Biochemist: What surface does this minibinder cover on its target, the bacterial bis(5'-nucleosyl)-tetraphosphatase (asymmetrical)?

The target sequence is: MVAGGATSEDCVFCRIVRGEFETAFVAESDLAVAFRDLHPQAPTHVLVVPRVHVVALRDLDDDALAAGLLRLATEVARCEGLTEGGGFRVLTNDGPDAGQTVDHLHLHVLGGRPLPAPLA

The starting binder, of 85 residues, is: SSIREEVQQYIRLGDQLIQIMEEQGDLSEEAQQVMKDFQKKADELKGKDPDEEDRARLKELLKKMIEDFLSVLASNEVPQQEQNN

Predicted complex (target, then binder):
């Protein structure tokens, strides 16, 4: 059983979004929040997640939410200084073959150094 | 919701996080200790009505575990830099 795979009551990201654990948000909008990994794989490593429980990219059927997620990810990159320099990467994984470990849609925003080439 | 309901929800959430983190195998000693403390507290509450102090303790442990979990998730879901520093 994967974290976030049940209801919003059982989803760790839903609880984070509701502020239950006092996670600091580096950015937020009406539709989404962004919070930092405290032990990052890159100088900038931020997760952008919808406030509503959407399991994965395949389940994202709200155009406003889809646009809102990408806009918040870009705002994070801008606030982190990545749009004025070497750029940034946004990725999301859908399903276990892609490496999704939490069943609440999340985008990774990475930057601040050269990043390894993605798959192939 | 009641203290009992919140404690049960915290226990379910903590168990899910522990399962994911244990599959990683590269947890710091500090992270491992937080997981053990959580499991011990959860075990102590079986068959018992929890109080405010119990809820607060589990929430404190969960906050620490969530920080560790986010790092594990980041390591698992993002292609890593080459295996040397």
């Amino acid at each position: 059983m994967v974290a976030g795979g049940a209801t919003s009551e059982d989803c760790v990201f839903c609880r984070i979004v509701r502020g239950e654990f006092e996670t600091a948000f580096v950015a937020e909008s009406d539709l989404a929040v962004a919070f930092r990994d405290l032990h990052p794989q890159a100088p900038t490593h931020v997760l952008v997640v919808p406030r509503v429980h959407v399991v994965a990219l395949r389940d994202l059927d709200d155009d406003a939410l889809a646009a809102g997620l990408l806009r918040l990810a870009t705002e994070v990159a801008r606030c982190e200084g990545l749009t004025e320099g070497g750029g940034f990467r946004v990725l999301t994984n859908d399903g276990p073959d892609a490496g999704q470990t939490v069943d609440h849609l999340h985008l990774h925003v990475l930057g601040g150094r050269p990043l390894p080439a993605p798959l192939a | 919701s009641s203290i009992r309901e919140e404690v049960q929800q915290y226990i379910r959430l903590g168990d899910q996080l522990i399962q994911i983190m244990e599959e990683q195998g590269d947890l710091s000693e500090e992270a491992q200790q937080v997981m053990k403390d959580f499991q011990k507290k959860a075990d102590e509450l079986k068959g018992k009505d929890p109080d405010e102090e119990d809820r607060a303790r589990l929430k404190e442990l969960l906050k620490k575990m969530i920080e560790d979990f986010l790092s594990v998730l980041a390591s698992n879901e993002v292609p890593q830099q080459e295996q040397n520093n």

Structural biologist: Binder helices 1 and 3 cover a hydrophobic patch around target V12, F13 and F21, edged with charged residues. Helix 3 continues past target D37 to a polar pocket lined by T101, H106 and H108, and the following loop reaches target P116. All structures and binding changes here are computed predictions, unconfirmed by measurement.

Biochemist: The start is our current lead. What does I66V do, where the isoleucine rests against target V12 and F21?

Structural biologist: Predicted affinity is about the same. Valine keeps both contacts and adds target I16, so a slightly smaller branched residue seems tolerated. Only improvements are carried forward, so isoleucine stays.

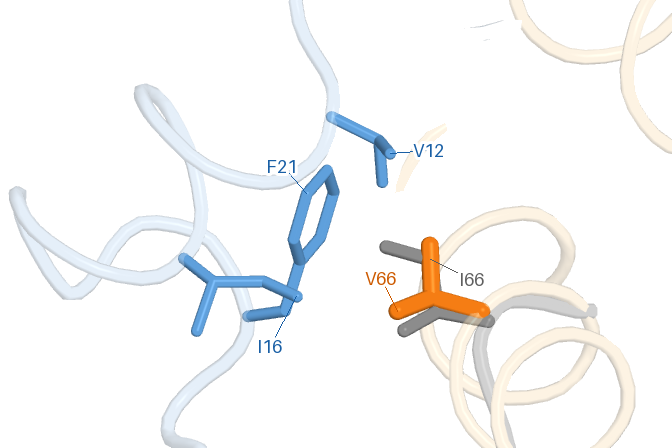
I66V beside target V12, I16 and F21, with the old side chain gray, the new one orange and target residues blue. The close-ups each come from a single predicted structure, whose polar contacts are dashed; only those that persist from model to model count as bonds in the text.

Biochemist: Binder E67 lies against target L38. How does E67T fare?

Structural biologist: The modelled interface holds level. Threonine also touches target L38, which suggests that this contact needs no negative charge.

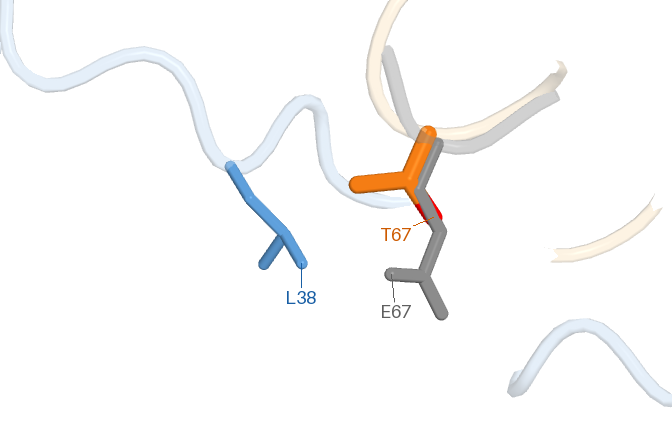
E67T beside target L38.

Biochemist: Binder E77 hydrogen-bonds to target T101, H106 and H108, and through its backbone to target N93. What about E77R?

Structural biologist: Predicted affinity decreases. Arginine bonds to target H108 and the G99 backbone, but loses the other partners. A long cation probably cannot replace a carboxylate among these hydrogen-bond donors.

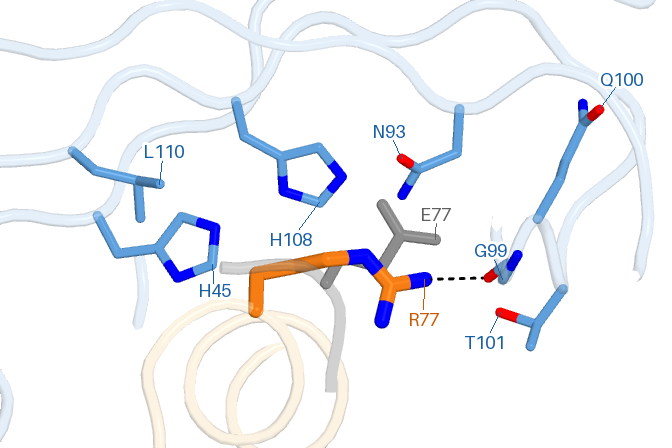
E77R near target N93, G99, T101 and H108, with the old binder overlaid on the new pose.

Biochemist: In the binder's loop, Q81 hydrogen-bonds to target R113 and touches P116. What happens with Q81W?

Structural biologist: There is little change in predicted affinity. Tryptophan finds no lasting partner, so the glutamine's contacts may contribute little.

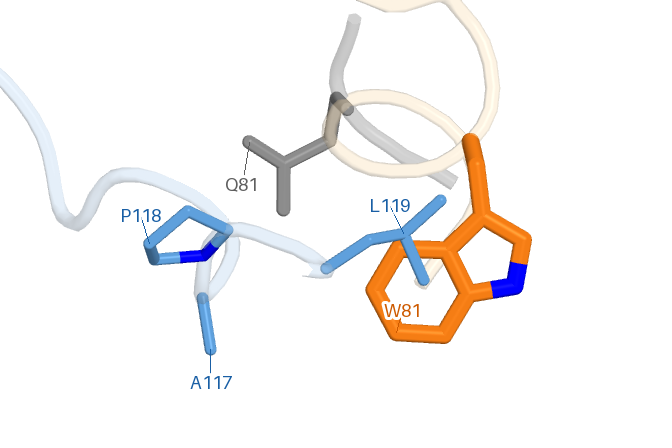
Q81W near target A117, P118 and L119, with the old binder overlaid on the new pose.

Biochemist: Another candidate pairs Q9Y with Q19F in helix 1. Binder Q9 hydrogen-bonds to target E9, while Q19 has no consistent contact. What results?

Structural biologist: The modelled interface deteriorates. Tyrosine switches to target R15, touching and hydrogen-bonding to it, while phenylalanine stays unengaged. Binder S71 also loses its bond to target D37. Either mutation could be responsible.

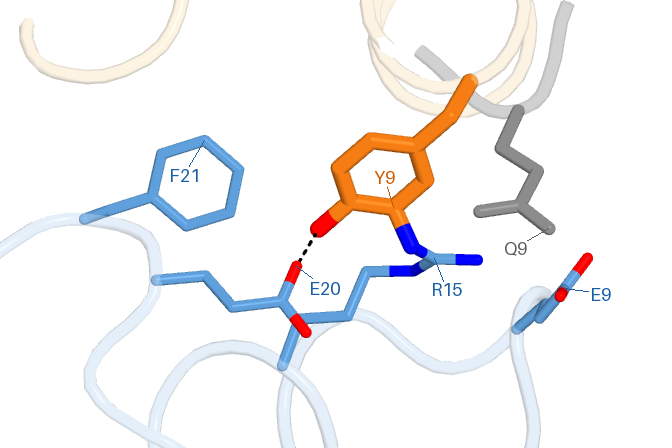
Q9Y with target E9, R15, E20 and F21.

Biochemist: Does E77D change things, given the glutamate's bonds to target T101 and the pocket histidines?

Structural biologist: Yes, predicted affinity decreases. Aspartate retains the bonds to target N93, H106 and H108, but loses contact with G99, Q100 and T101. Charge alone appears insufficient without glutamate's extra methylene of reach.

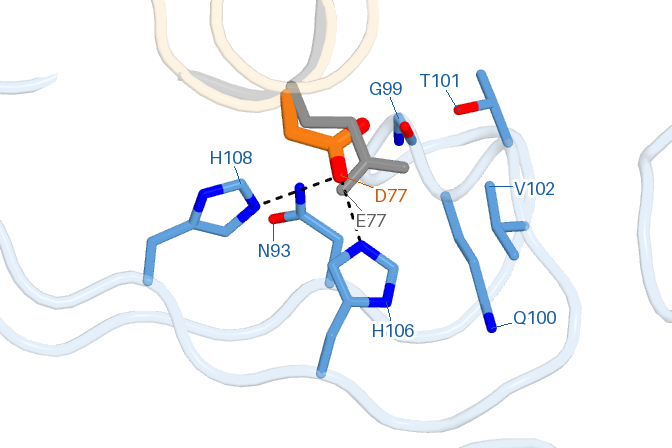
E77D among target N93, T101, H106 and H108.

Biochemist: And I66L, replacing the isoleucine against target V12 and F21 with its isomer?

Structural biologist: The modelled interface deteriorates. Leucine touches target I16 and F21 but leaves V12. Valine and isoleucine both branch at the beta carbon and both keep that contact, so shape probably matters here.

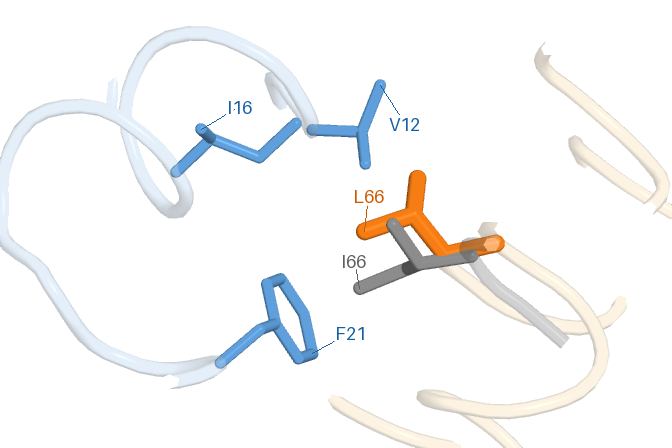
I66L with target V12, I16 and F21.

Biochemist: Binder L17 also leans on target V12. What does L17M give?

Structural biologist: Essentially unchanged predicted affinity. Methionine only grazes target V12, suggesting that this position tolerates looser packing.

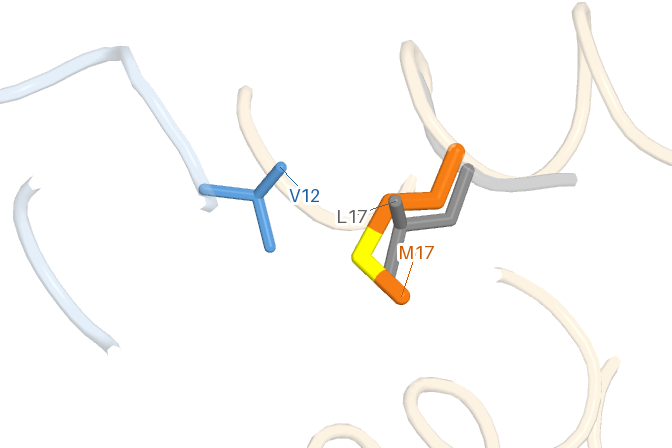
L17M next to target V12.

Biochemist: What about L13M with L70F? Binder L13 contacts target V12, R15 and F21, and binder L70 contacts target F13 and F35.

Structural biologist: For this pair, predicted affinity decreases. Methionine keeps the same partners, while phenylalanine keeps target F35 and exchanges F13 for I16, L38 and L47. Binder L73 loses target V102, so the ring may disturb nearby packing, though this candidate cannot separate the mutations.

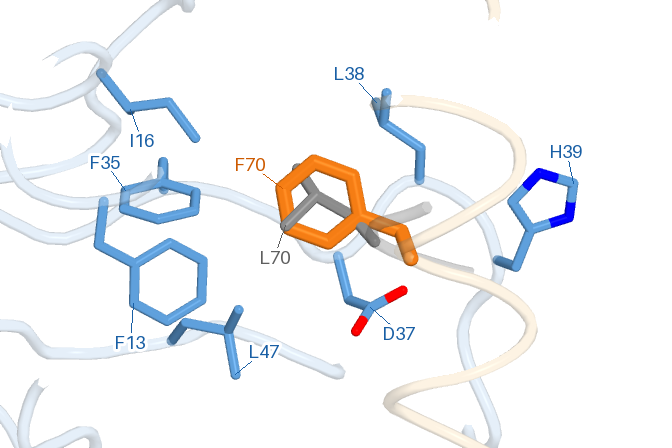
L70F amid target F13, I16, F35, L38 and L47.

Biochemist: Binder A74 only brushes target D37, Q41, H45 and H108. How does A74K fare?

Structural biologist: Predicted affinity increases, and this becomes the current lead. Lysine forms a salt bridge with target D37 and lies against H45. Binder S71 gives up its bond to that aspartate, while binder E67 gains one to the target L38 backbone. Reaching a complementary charge probably explains the gain.

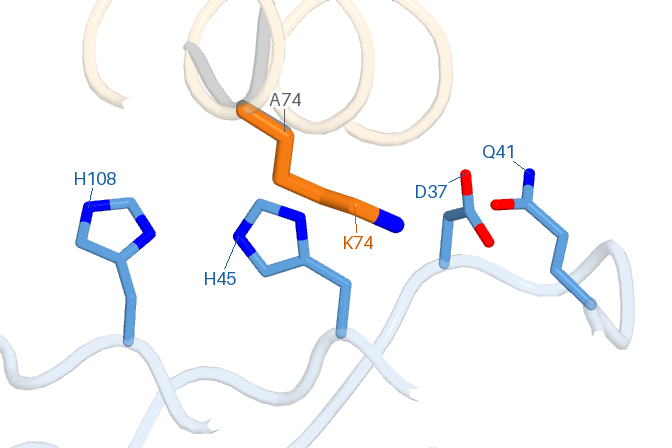
A74K with target D37, Q41, H45 and H108.

Biochemist: Binder N76 has no regular partner on the target. What does N76Y do?

Structural biologist: The modelled interface deteriorates. Tyrosine reaches target L110 and P116, but binder E67 loses its contact with target D37 and its bond to the L38 backbone. Accommodating the ring may shift helix 3.

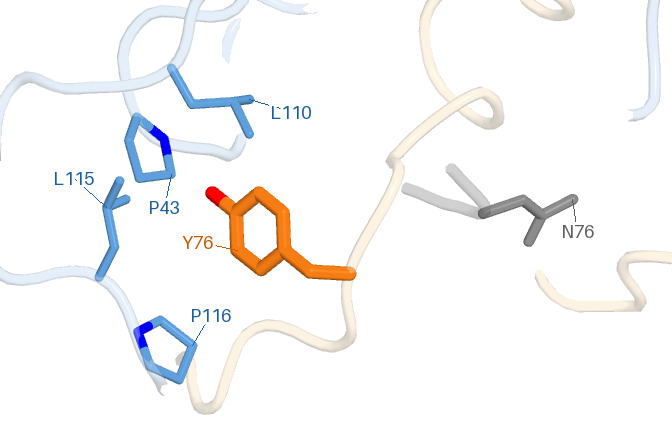
N76Y near target L110 and P116, with the old binder overlaid on the new pose.

Biochemist: In the current lead, binder Q81 no longer holds a stable contact. What about Q81V?

Structural biologist: Predicted affinity hardly moves. Valine just skims target A117, P118 and L119. As with tryptophan, the result suggests a peripheral position.

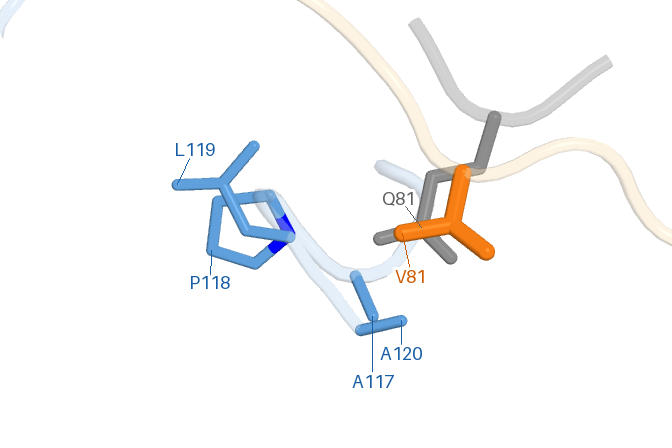
Q81V beside target A117, P118, L119 and A120.

Biochemist: Binder L73 nestles against target F13, L47 and V102. What follows from L73F?

Structural biologist: A decrease in predicted affinity. Phenylalanine keeps those partners and adds target H106 and H108, yet binder E67 again loses target D37 and the L38 backbone bond. The bulk may gain local contacts at the expense of the helix's overall seating.

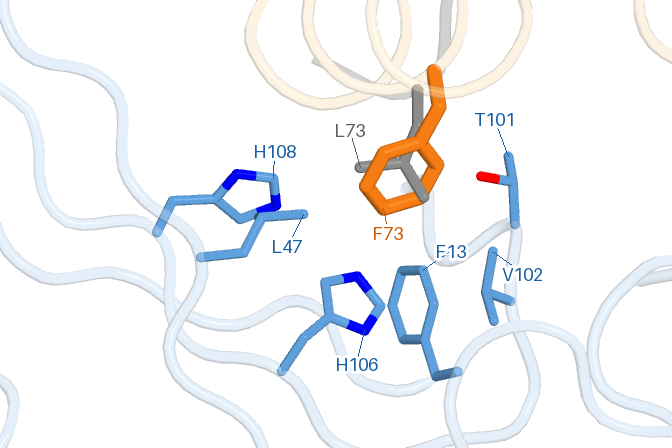
L73F among target F13, L47, V102, H106 and H108.

Biochemist: How about Y10D with Q80L? Binder Y10 touches target F21, and binder Q80 lightly meets target R113 and P116.

Structural biologist: The modelled interface improves, so both mutations enter the current lead. Binder D10 forms a salt bridge with target R15, and the leucine settles against target P116. Charge pairing, nonpolar contact or both could be helping. Meanwhile, binder K59 loses its bond to the target E20 backbone and sits near R15.

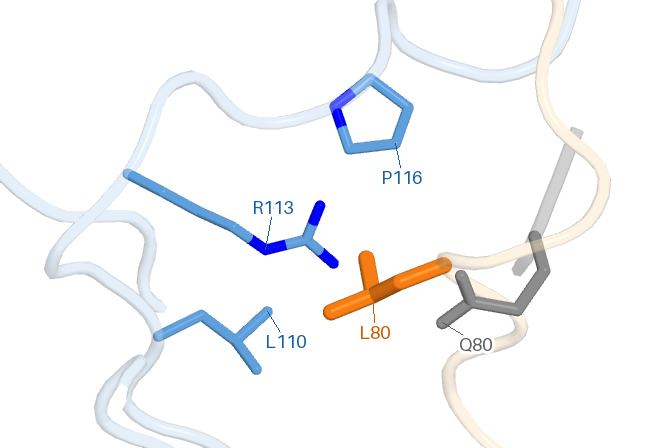
Q80L with target L110, R113 and P116.

Biochemist: Besides neighbouring that arginine, binder K59 touches target F21. What does K59H do?

Structural biologist: Predicted affinity increases, making this candidate the current lead. Histidine keeps target F21 and restores the bond to the E20 backbone, while binder Q9 gains a bond to the target E9 backbone. A mostly neutral side chain plausibly relieves repulsion from target R15.

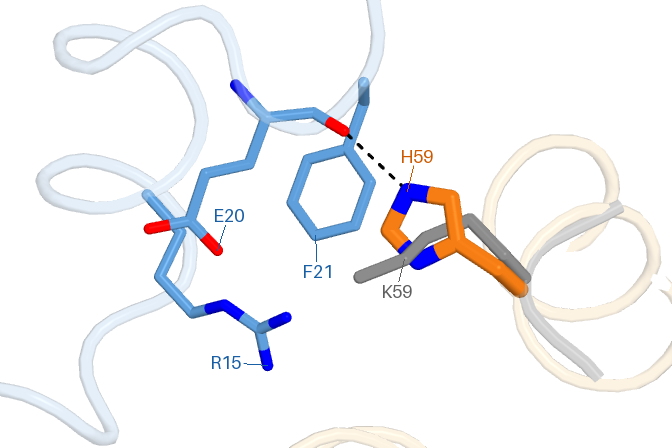
K59H beside target R15, E20 and F21.

Biochemist: Binder L70 now rests on target F35 and D37. How does L70F fare alone?

Structural biologist: The modelled interface deteriorates. The ring adds target I16, but binder E67 loses its bond to the target L38 backbone. Both candidates carrying this mutation fit the idea that phenylalanine is too bulky here.

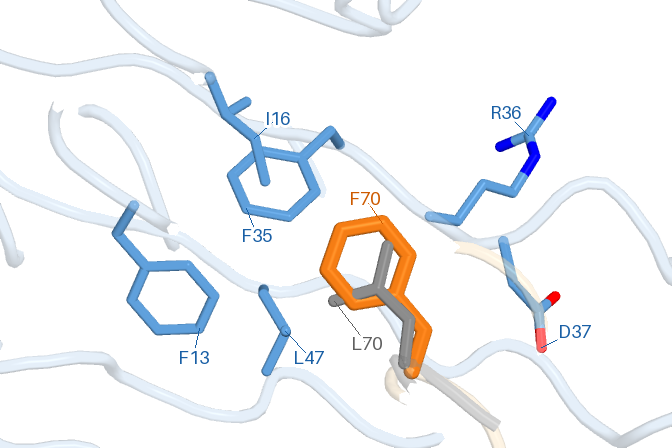
L70F with target F13, I16, F35 and D37.

Biochemist: Take K63F with K74P. Binder K63 touches target F21 and pairs with E22, while binder K74 pairs with target D37 and bonds to the H45 backbone. What happens?

Structural biologist: Predicted affinity decreases sharply. Phenylalanine touches target F21 and E22, and proline touches target H45, but the salt bridges and backbone bond vanish. Proline may also distort helix 3. Each mutation's share is unresolved.

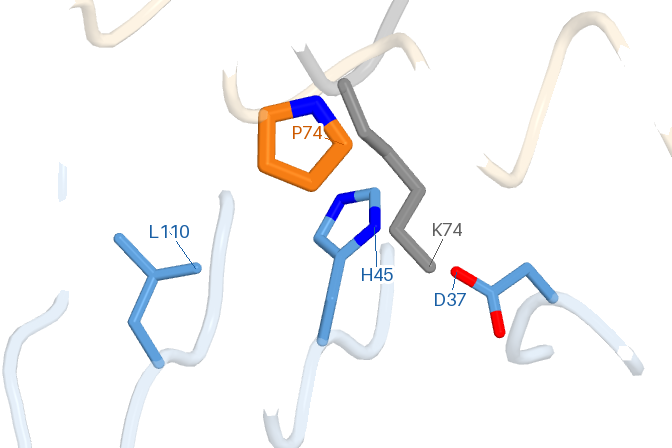
K74P near target D37, H45 and L110.

Biochemist: And Q9K with D10Q? Binder Q9 bonds to the target E9 backbone and lies against R15, the arginine that pairs with binder D10.

Structural biologist: The modelled interface deteriorates greatly. Lysine retains only the bond from its own backbone to target R15, and glutamine scarcely reaches that residue. Removing an acid while adding a cation beside an arginine is probably unfavorable, although neither mutation is isolated.

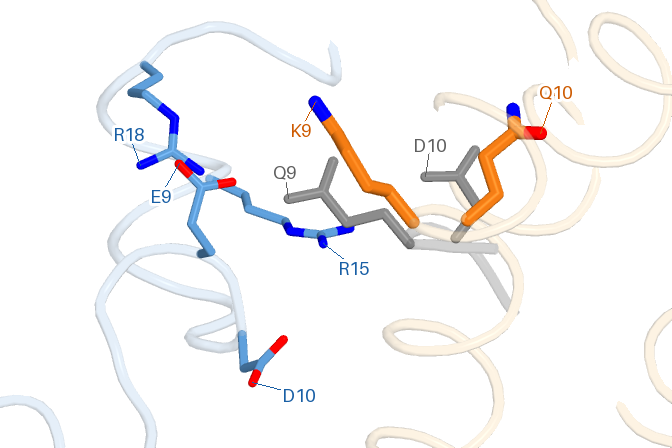
Binder mutations Q9K and D10Q with target E9, D10, R15 and R18.

Biochemist: Which design comes out best overall?

Structural biologist: The one carrying Y10D, K59H, A74K and Q80L. Its predicted affinity is far higher than the start's, and its interface is modelled with confidence.

Its sequence is: SSIREEVQQDIRLGDQLIQIMEEQGDLSEEAQQVMKDFQKKADELKGKDPDEEDRARLHELLKKMIEDFLSVLKSNEVPLQEQNN

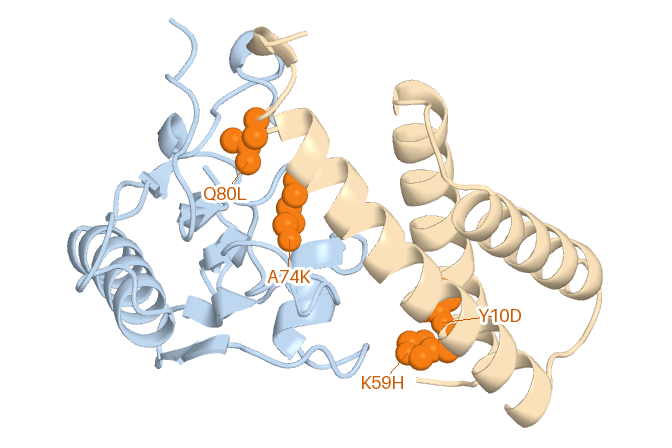
The final complex, with the target pale blue, the binder pale orange and side chains that differ from the start as orange spheres.

Biochemist: So what does this target want from a binder?

Structural biologist: The predictions favor a closely fitted aliphatic core with complementary charges around it. On the binder, that means isoleucine or valine at 66, leucines at 70 and 73, and glutamate at 77 to span the polar pocket. They also favor lysine at 74 facing target D37, and histidine over lysine at 59 near target R15. An acid at binder position 10 and leucine at 80 are supported as a pair, while 17, 67 and 81 tolerate the substitutions tried.

The models disfavor leucine at binder position 66, aromatic rings at 70, 73 and 76, and a shorter or positive residue at 77. The largest predicted losses come from paired mutations that remove salt bridges while introducing either a proline into helix 3 or a positive charge beside target R15.